Designing a nanobody against a cupin domain protein

How does a binder grip a surface that mixes charged and polar loops with exposed hydrophobic side chains? Polar groups that give up water need new partners, while nonpolar groups need a close fit. That is the problem posed by this site on a cupin domain protein from Planctomycetota.

The target sequence is: MDIPQVINAGDASIGDMGQGYLVTGKNVDLRRWDEEPGNACQSSCRDYETVGYLISGQMEIEINGQCATLNPGDSWLVPAGAKHHYRIIETIVAIEATSPPGRFQHKDE

The starting nanobody is: DVQLQESGGGLVQAGGSLRLSCAASGSILSLDAIGWWRQAPGKEREFVARINLFGSIKLADSVKGRFTISIDSAENTLALQMNRLKPEDTAVYYCFAVLLRRYWGQGTQVTVSS

Modelled complex:
Amino acid sequence: MDIPQVINAGDASIGDMGQGYLVTGKNVDLRRWDEEPGNACQSSCRDYETVGYLISGQMEIEINGQCATLNPGDSWLVPAGAKHHYRIIETIVAIEATSPPGRFQHKDE
Amino acid sequence: DVQLQESGGGLVQAGGSLRLSCAASGSILSLDAIGWWRQAPGKEREFVARINLFGSIKLADSVKGRFTISIDSAENTLALQMNRLKPEDTAVYYCFAVLLRRYWGQGTQVTVSS
């Protein structure tokens, strides 16, 4: 895609994990999360690198056994291949970017 | 590949309860999402409930307050507790999982009679 792409917030499609797909470029994408606390303990390991930014709420992240509490304004890095776990403490709004795009070639389907 | 097997479907009278289970071939806690969709005869498959990688639960509006979704990590199973069932809940219920792509179970029939 060689032209500018603009995604209005209300037009973002929602993936199976609840992610809002924002813009998707050749080498990076952007996605939005709106998540409430839950009781399940899930972990993930992805073949792409992810950086995130917490707009509101509070969450805990564990990456390769290291835990941190994230507050609004905090950012994080999940290296490709790193086992990670999230726990929502207070309802969040967050954005993440992935490289390569997590949406491309069924990586997030 | 993720293999999913549903169980617990059957015939139940309106107002009754039923508990569906879904077994997964790998660790259920390592999935990015796991949940339920259903398909009534002649209709499109519709979302029911899921738990995602944040441990966050989403339920379809039509089942909120009646259905509960949970994971039994010791048994490595997903459960759907369905209470106050209505004839409109009659459908084949499919377990689904997300790990890089979407996977489906074979489905289990739930029939709610008046």
């Amino acid at each position: 895609m060689d032209i500018p792409q603009v995604i209005n917030a209300g037009d973002a499609s929602i993936g199976d994990m609840g992610q809002g797909y924002l813009v998707t470029g050749k080498n990076v994408d952007l996605r939005r999360w709106d998540e409430e606390p839950g009781n399940a303990c899930q972990s993930s390991c992805r073949d792409y690198e992810t950086v995130g930014y917490l707009i509101s709420g509070q969450m805990e992240i564990e990456i390769n056994g290291q835990c941190a509490t994230l507050n609004p304004g905090d950012s994080w890095l999940v290296p490709a291949g790193a086992k990670h776990h999230y726990r929502i403490i207070e309802t969040i709004v967050a954005i993440e970017a992935t490289s390569p795009p997590g949406r491309f070639q069924h990586k997030d389907e | 590949d993720v293999q999913l097997q549903e169980s617990g479907g059957g015939l139940v009278q309106a107002g009754g309860s039923l508990r569906l289970s879904c077994a997964a071939s790998g660790s259920i806690l390592s999935l990015d999402a796991i949940g339920w969709w259903r398909q009534a005869p002649g209709k499109e498959r519709e979302f029911v409930a899921r738990i995602n990688l944040f441990g966050s639960i989403k339920l379809a509006d039509s089942v909120k307050g009646r259905f509960t979704i949970s994971i039994d990590s010791a048994e490595n199973t997903l459960a759907l507790q369905m209470n106050r069932l209505k004839p409109e809940d009659t459908a084949v219920y499919y377990c689904f999982a997300v790990l890089l792509r979407r996977y489906w179970g074979q489905g289990t029939q739930v029939t709610v009679s008046s």

Residues are numbered sequentially along each chain, without an antibody numbering scheme. All structures and binding outcomes here are predicted from models of the complex, not measured. Each step mutates the current lead, meaning the best design so far, and is compared with it. Mutations are always in the binder.

1. We begin in CDR1 with Leu29His + Ser30Met. Leu29 pairs its backbone with that of target Ser43, which Ser30 only grazes. Predicted binding is stronger, and this becomes the current lead. His29 keeps the pairing and adds hydrogen bonds to target Gln42 and the Cys41 backbone, while Met30 packs against target Ser43 and Lys83. A polar ring and a longer side chain plausibly engage more of these loops, though we cannot divide the credit.

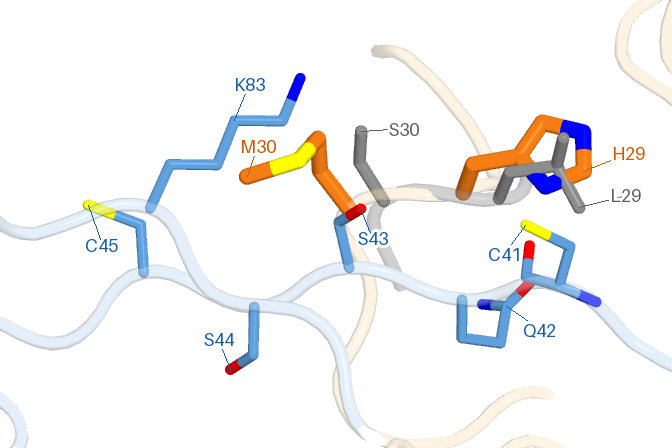
Leu29His + Ser30Met near target Cys41, Gln42, Ser43 and Lys83, with old side chains gray, new ones orange and target residues blue. Each close-up shows one of several predicted models, with close polar atoms joined by dashes; only those that persist from model to model count as bonds in the text.

2. Next comes Ile28Asn + Leu53Ile + Arg101Phe. The Ile28 backbone bonds to target Gln42, Leu53 rests against target Met17, Trp33, Ser44 and Tyr86, and Arg101 brushes target Lys107. The variant underperforms badly in silico, with no reliable binding arrangement, and is dropped. Isoleucine branches closer to the backbone than leucine and may fit position 53 poorly, but the other mutations could also be responsible.

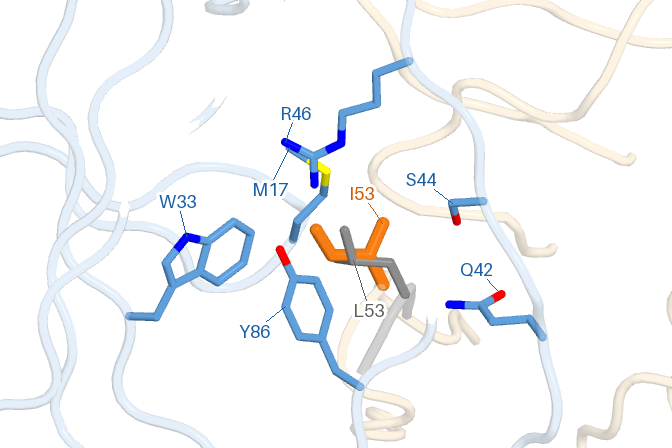
Leu53Ile among target Met17, Trp33, Ser44 and Tyr86.

3. Arg102Gln changes a CDR3 residue that lies against target Asp16 and forms a salt bridge with it. Predicted binding is far weaker, and the model cannot place the binder with confidence. Glutamine can donate hydrogen bonds but is shorter and uncharged, which suggests that the ion pair is an anchor. Arg102 stays.

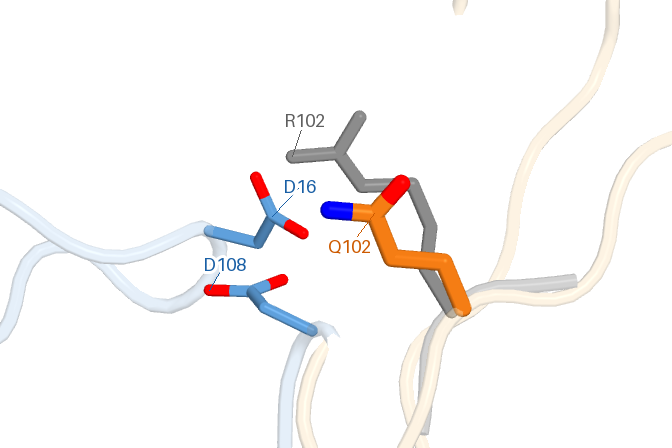
Arg102Gln, overlaid on the earlier pose, with target Asp16 and Asp108.

4. Now take Leu31Thr, where leucine bonds to target Gln42 through its backbone. The mutation is predicted to stabilize the complex, and we carry it forward. Thr31 offers Gln42 a side-chain hydrogen bond, and the His29 backbone now reaches Gln42 too. Elsewhere, binder Phe96 meets target Asp16, while Phe54 leaves target Met59. A small hydroxyl-bearing residue probably suits the glutamine amide better than a hydrocarbon does.

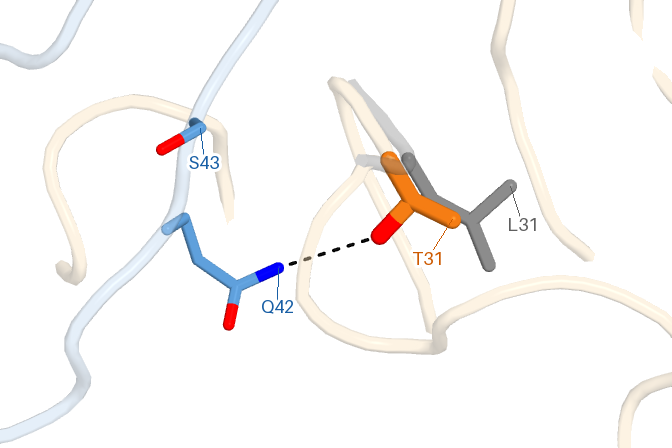
Leu31Thr beside target Gln42 and Ser43.

5. In His29Met + Arg50Leu, the histidine is bonded along target Cys41, Gln42 and Ser43, while the arginine only skims target Asp16, Met17, Gly18 and Glu35. Predicted binding is weaker, so the current lead stands. Met29 touches Cys41 and keeps the Ser43 pairing, but its hydrogen bonds to Cys41 and Gln42 are gone, and Ile28 and Thr31 lose bonds to Gln42. Leu50 gains contact with Met17, and binder Lys58 a salt bridge with Glu35. The thinner CDR1 network may outweigh these gains.

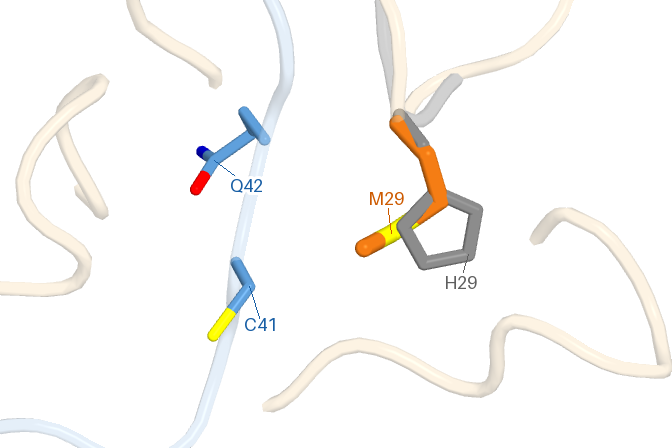
His29Met beside target Cys41 and Gln42.

6. Asn52Ile alters a CDR2 residue that sits against target Met17 and hydrogen bonds to both its backbone and target Glu35. This is predicted to destabilize the complex severely, leaving no trustworthy pose. Isoleucine is similar in size, but its side chain cannot hydrogen bond and would likely leave those polar groups unsatisfied. We keep asparagine.

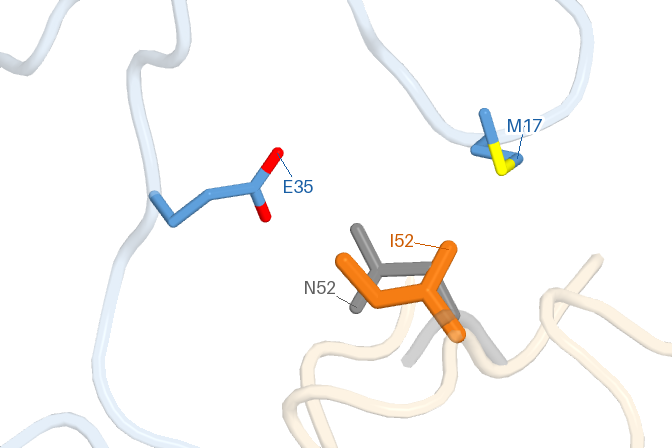
Asn52Ile, overlaid on the earlier pose, with target Met17 and Glu35.

7. Leu100Gly removes a CDR3 side chain that leans on target Arg46 and Asp47. The variant outperforms in silico and becomes the current lead. Gly100 makes a backbone-to-backbone hydrogen bond with target Glu109, although Phe96 loses touch with Asp16. Leucine may be a poor neighbor for these charged residues, and glycine may let the loop settle more comfortably.

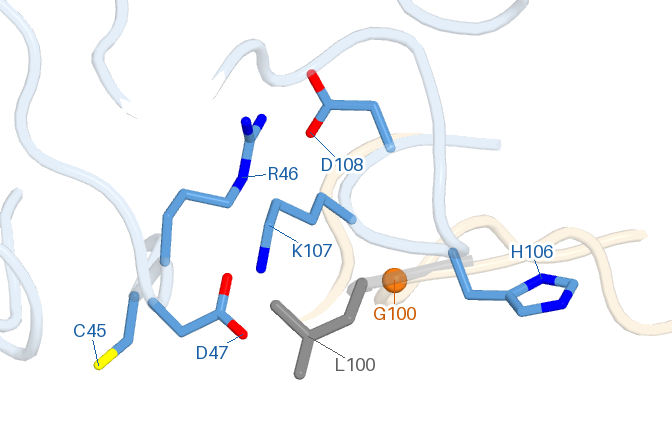
Leu100Gly near target Arg46, Asp47, Lys107 and Asp108.

8. Consider Asp32Asn. The aspartate contacts target Met17, hydrogen bonds to Ser44 and forms a salt bridge with Arg46, but it also sits near the like charge of target Asp108. The outcome is weaker predicted binding, and Asp32 is retained. Asn32 preserves the Met17 and Ser44 contacts but loses Arg46, and the Thr31 backbone lets go of Gln42. The salt bridge appears to be worth more than relief from the repulsion.

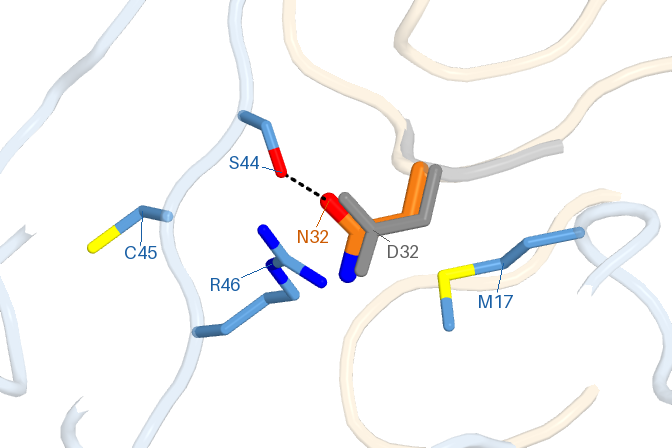
Asp32Asn with target Met17, Ser44 and Arg46.

9. Thr31Gln + Phe54Ile + Ser56Tyr spans CDR1 and CDR2. Thr31 bonds to target Gln42, Phe54 nestles among target Trp33, Glu35, Tyr86 and Ile88, and Ser56 bonds to Glu35 and the Glu36 backbone. Predicted binding is much weaker, no dependable complex emerges, and the set is discarded. Losing the aromatic ring could loosen the packing, and the larger residues could crowd polar contacts, but these effects are not separated.

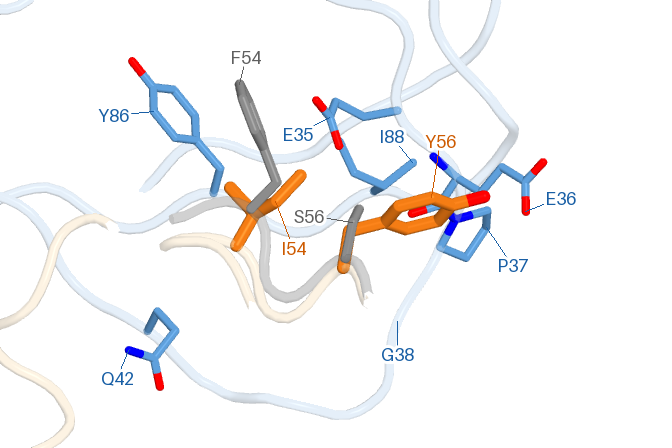
Phe54Ile + Ser56Tyr, overlaid on the earlier pose, with target Glu35, Glu36, Tyr86 and Ile88.

10. Thr31Ser takes a methyl group from a residue that bonds to target Gln42 through both side chain and backbone. Serine underperforms in silico, so threonine remains. Ser31 keeps the side-chain bond, while its backbone pairs with target Ser43 instead. The contacts do not clearly explain the loss, though threonine's branch may help hold the loop in shape.

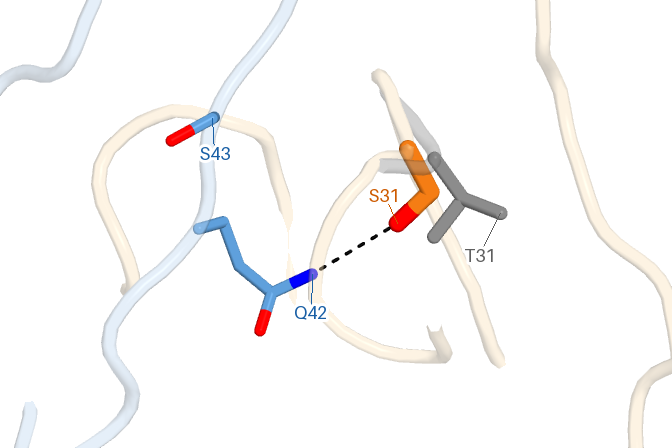
Thr31Ser beside target Gln42 and Ser43.

11. We turn to Arg50Ile + Gly55Ser + Val98Ala. Arg50 lies loosely near target Met17 and its neighbors, Gly55 hardly touches the target loop around Ala40, and Val98 contacts target Asp16. Together they are predicted to stabilize the complex, giving a new current lead. Ile50 packs against Met17, Ser55 bonds to the backbones of Ala40 and Gln42, and Ala98 largely withdraws from Asp16. The backbone bonds from Thr31 to Gln42 and Gly100 to Glu109 disappear. Leu50 also reached Met17 in step 5 without a net gain, so Ser55 is an appealing explanation, but it is not isolated.

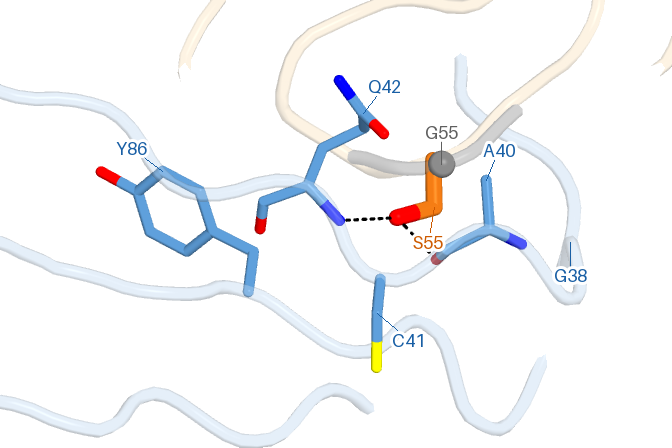
Gly55Ser with target Gly38, Ala40, Cys41 and Gln42.

12. Asp32Thr revisits the residue that contacts target Met17, bonds to Ser44 and pairs with Arg46. Predicted binding falls sharply, the binder's placement becomes uncertain, and the mutation is set aside. Threonine lacks the charge, as asparagine does, and its branched shape may also disturb the fit that asparagine preserved.

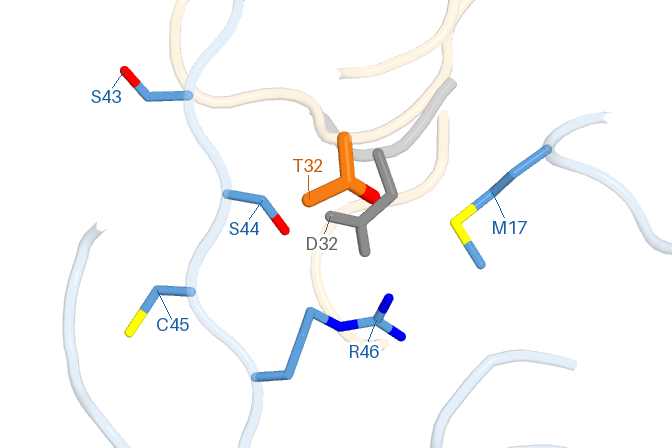
Asp32Thr, overlaid on the earlier pose, with target Met17, Ser44 and Arg46.

13. With Thr31Ile + Asp32Asn + Ser56Arg, we change the binder's partners for target Gln42, for Ser44 and Arg46, and for Glu35 and Glu36, respectively. The combination is predicted to destabilize the complex greatly, without a credible pose, and is not kept. Asp32Asn alone cost less in an earlier lead, so the missing hydroxyl at 31 or the bulk at 56 may add to the damage, despite the acidic residues near Arg56.

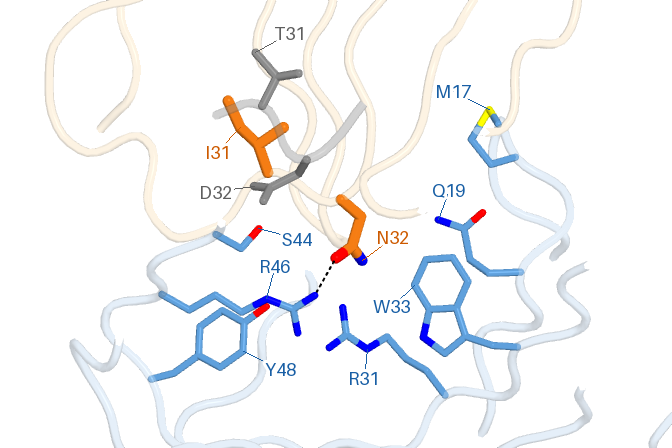
Thr31Ile + Asp32Asn with target Met17, Trp33, Ser44 and Arg46.

14. Ser55Tyr + Arg102His replaces the serine bonded to the target backbone at Ala40 and Gln42, along with the arginine paired with target Asp16. The pair underperforms by a wide margin in silico, yields no convincing complex, and is dropped. Histidine is short and mostly neutral, so the loss may echo step 3. Tyrosine could also be too large for position 55.

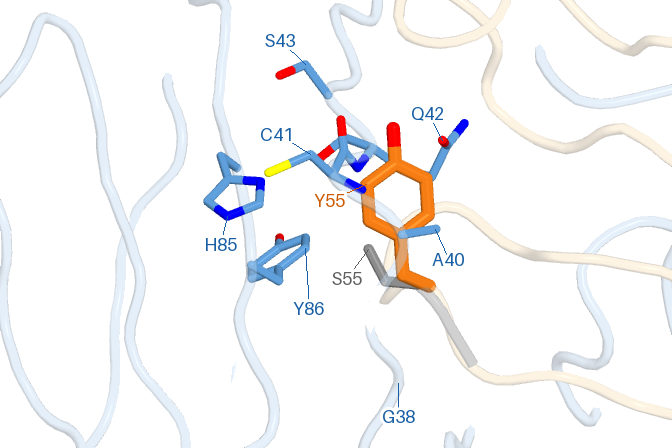
Ser55Tyr, overlaid on the earlier pose, with target Gly38, Ala40, Gln42 and Tyr86.

15. Next is Asn52Tyr + Ser56Gly + Gly100Ile. Asn52 bonds to target Met17 and Glu35, Ser56 bonds to Glu35 and Glu36, and Gly100 now only grazes target Arg46 and the tail from His106 to Glu109. Predicted binding is far weaker, with the pose unresolved, so the current lead holds. Stripping Glu35 of these partners is a plausible cause, as is restoring bulk at 100.

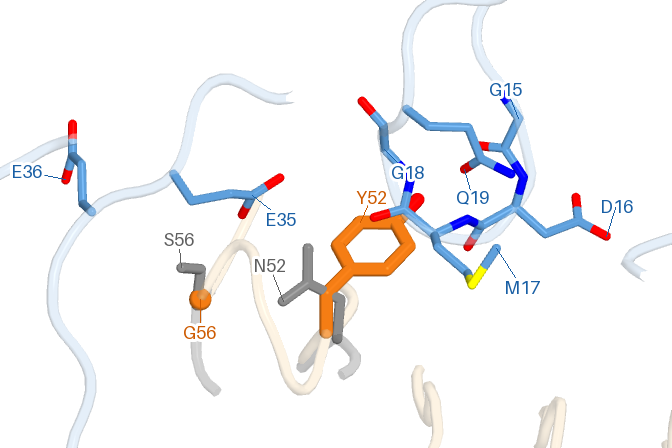
Asn52Tyr + Ser56Gly, overlaid on the earlier pose, with target Met17, Glu35 and Glu36.

16. Thr31Leu + Ser55Gly restores the starting residues where threonine bonds to target Gln42 and serine to the Ala40 and Gln42 backbones. In silico the variant underperforms heavily and finds no assured position, so we leave it. Earlier designs tolerated both residues, which suggests that the current lead has come to rely on one or both hydroxyls.

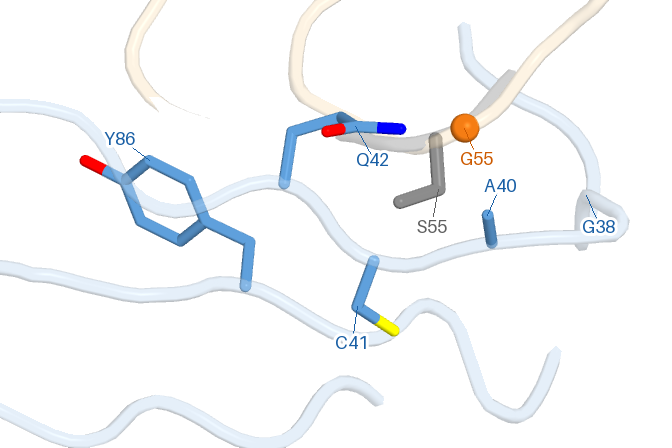
Ser55Gly with target Gly38, Ala40, Cys41 and Gln42.

17. His29Arg + Thr31Ile + Ser55Asp changes residues that all hydrogen bond within the target stretch from Ala40 to Ser43. The set is predicted to destabilize the complex markedly, no reliable structure results, and it is not adopted. Isoleucine has no hydroxyl, aspartate cannot normally donate to backbone carbonyls, and arginine may overreach. Any of these could matter.

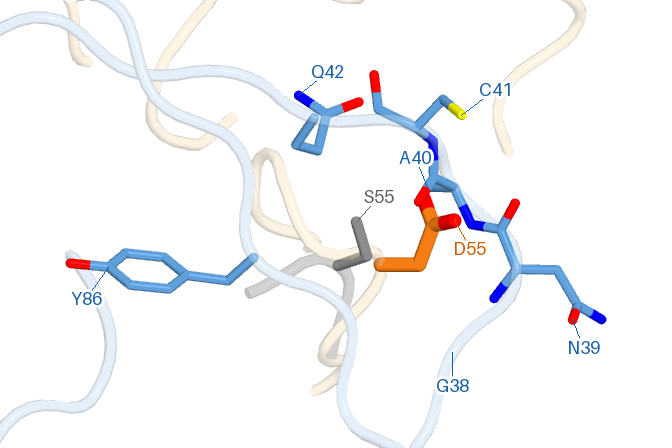
Ser55Asp, overlaid on the earlier pose, with target Asn39, Ala40 and Gln42.

18. Now consider His29Leu + Ile50Arg + Phe54Leu. His29 bonds along target Cys41 to Ser43, Ile50 rests on target Met17, and Phe54 contacts target Trp33, Glu35, Tyr86 and Ile88. Predicted binding is much weaker, the model settles on no clear arrangement, and the current lead is unchanged. Leu29 and Arg50 were tolerated at the start, which casts suspicion on losing the aromatic ring, though the reversions may contribute.

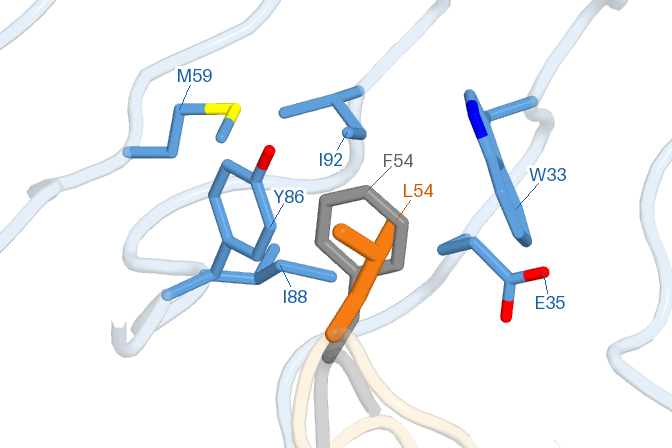
Phe54Leu among target Trp33, Glu35, Tyr86 and Ile88.

The best design overall comes from step 11 and carries Leu29His + Ser30Met + Leu31Thr + Arg50Ile + Gly55Ser + Val98Ala + Leu100Gly. It far outperforms the starting nanobody in silico, and its interface is modeled with confidence.

Its sequence is: DVQLQESGGGLVQAGGSLRLSCAASGSIHMTDAIGWWRQAPGKEREFVAIINLFSSIKLADSVKGRFTISIDSAENTLALQMNRLKPEDTAVYYCFAALGRRYWGQGTQVTVSS

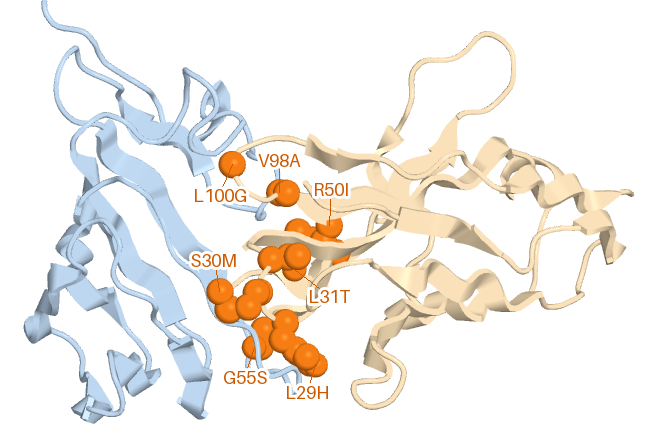
The whole final complex, with the target pale blue, the binder pale orange and side chains that differ from the start as orange spheres.

So what does this target want? The predictions favor matched charges, with binder Arg102 against target Asp16 and binder Asp32 against target Arg46. They favor compact hydrogen-bonding side chains: binder His29, Thr31 and Ser55 along the target loop from Ala40 to Ser43, and binder Asn52 and Ser56 at target Glu35. Single mutations support the choices at 31, 32, 52, 100 and 102, while the rest depend on combined changes.

For packing, the favored design places binder Ile50 and Leu53 on target Met17, aromatic Phe54 against target Trp33, Tyr86 and Ile88, and Met30 against target Ser43 and Lys83. At binder position 100, glycine is preferred to leucine. The predictions argue against neutralizing either charged anchor, making position 52 hydrophobic or trimming Thr31 to serine. More tentatively, they discourage bulk at 55 and 56 and the loss of the ring at 54.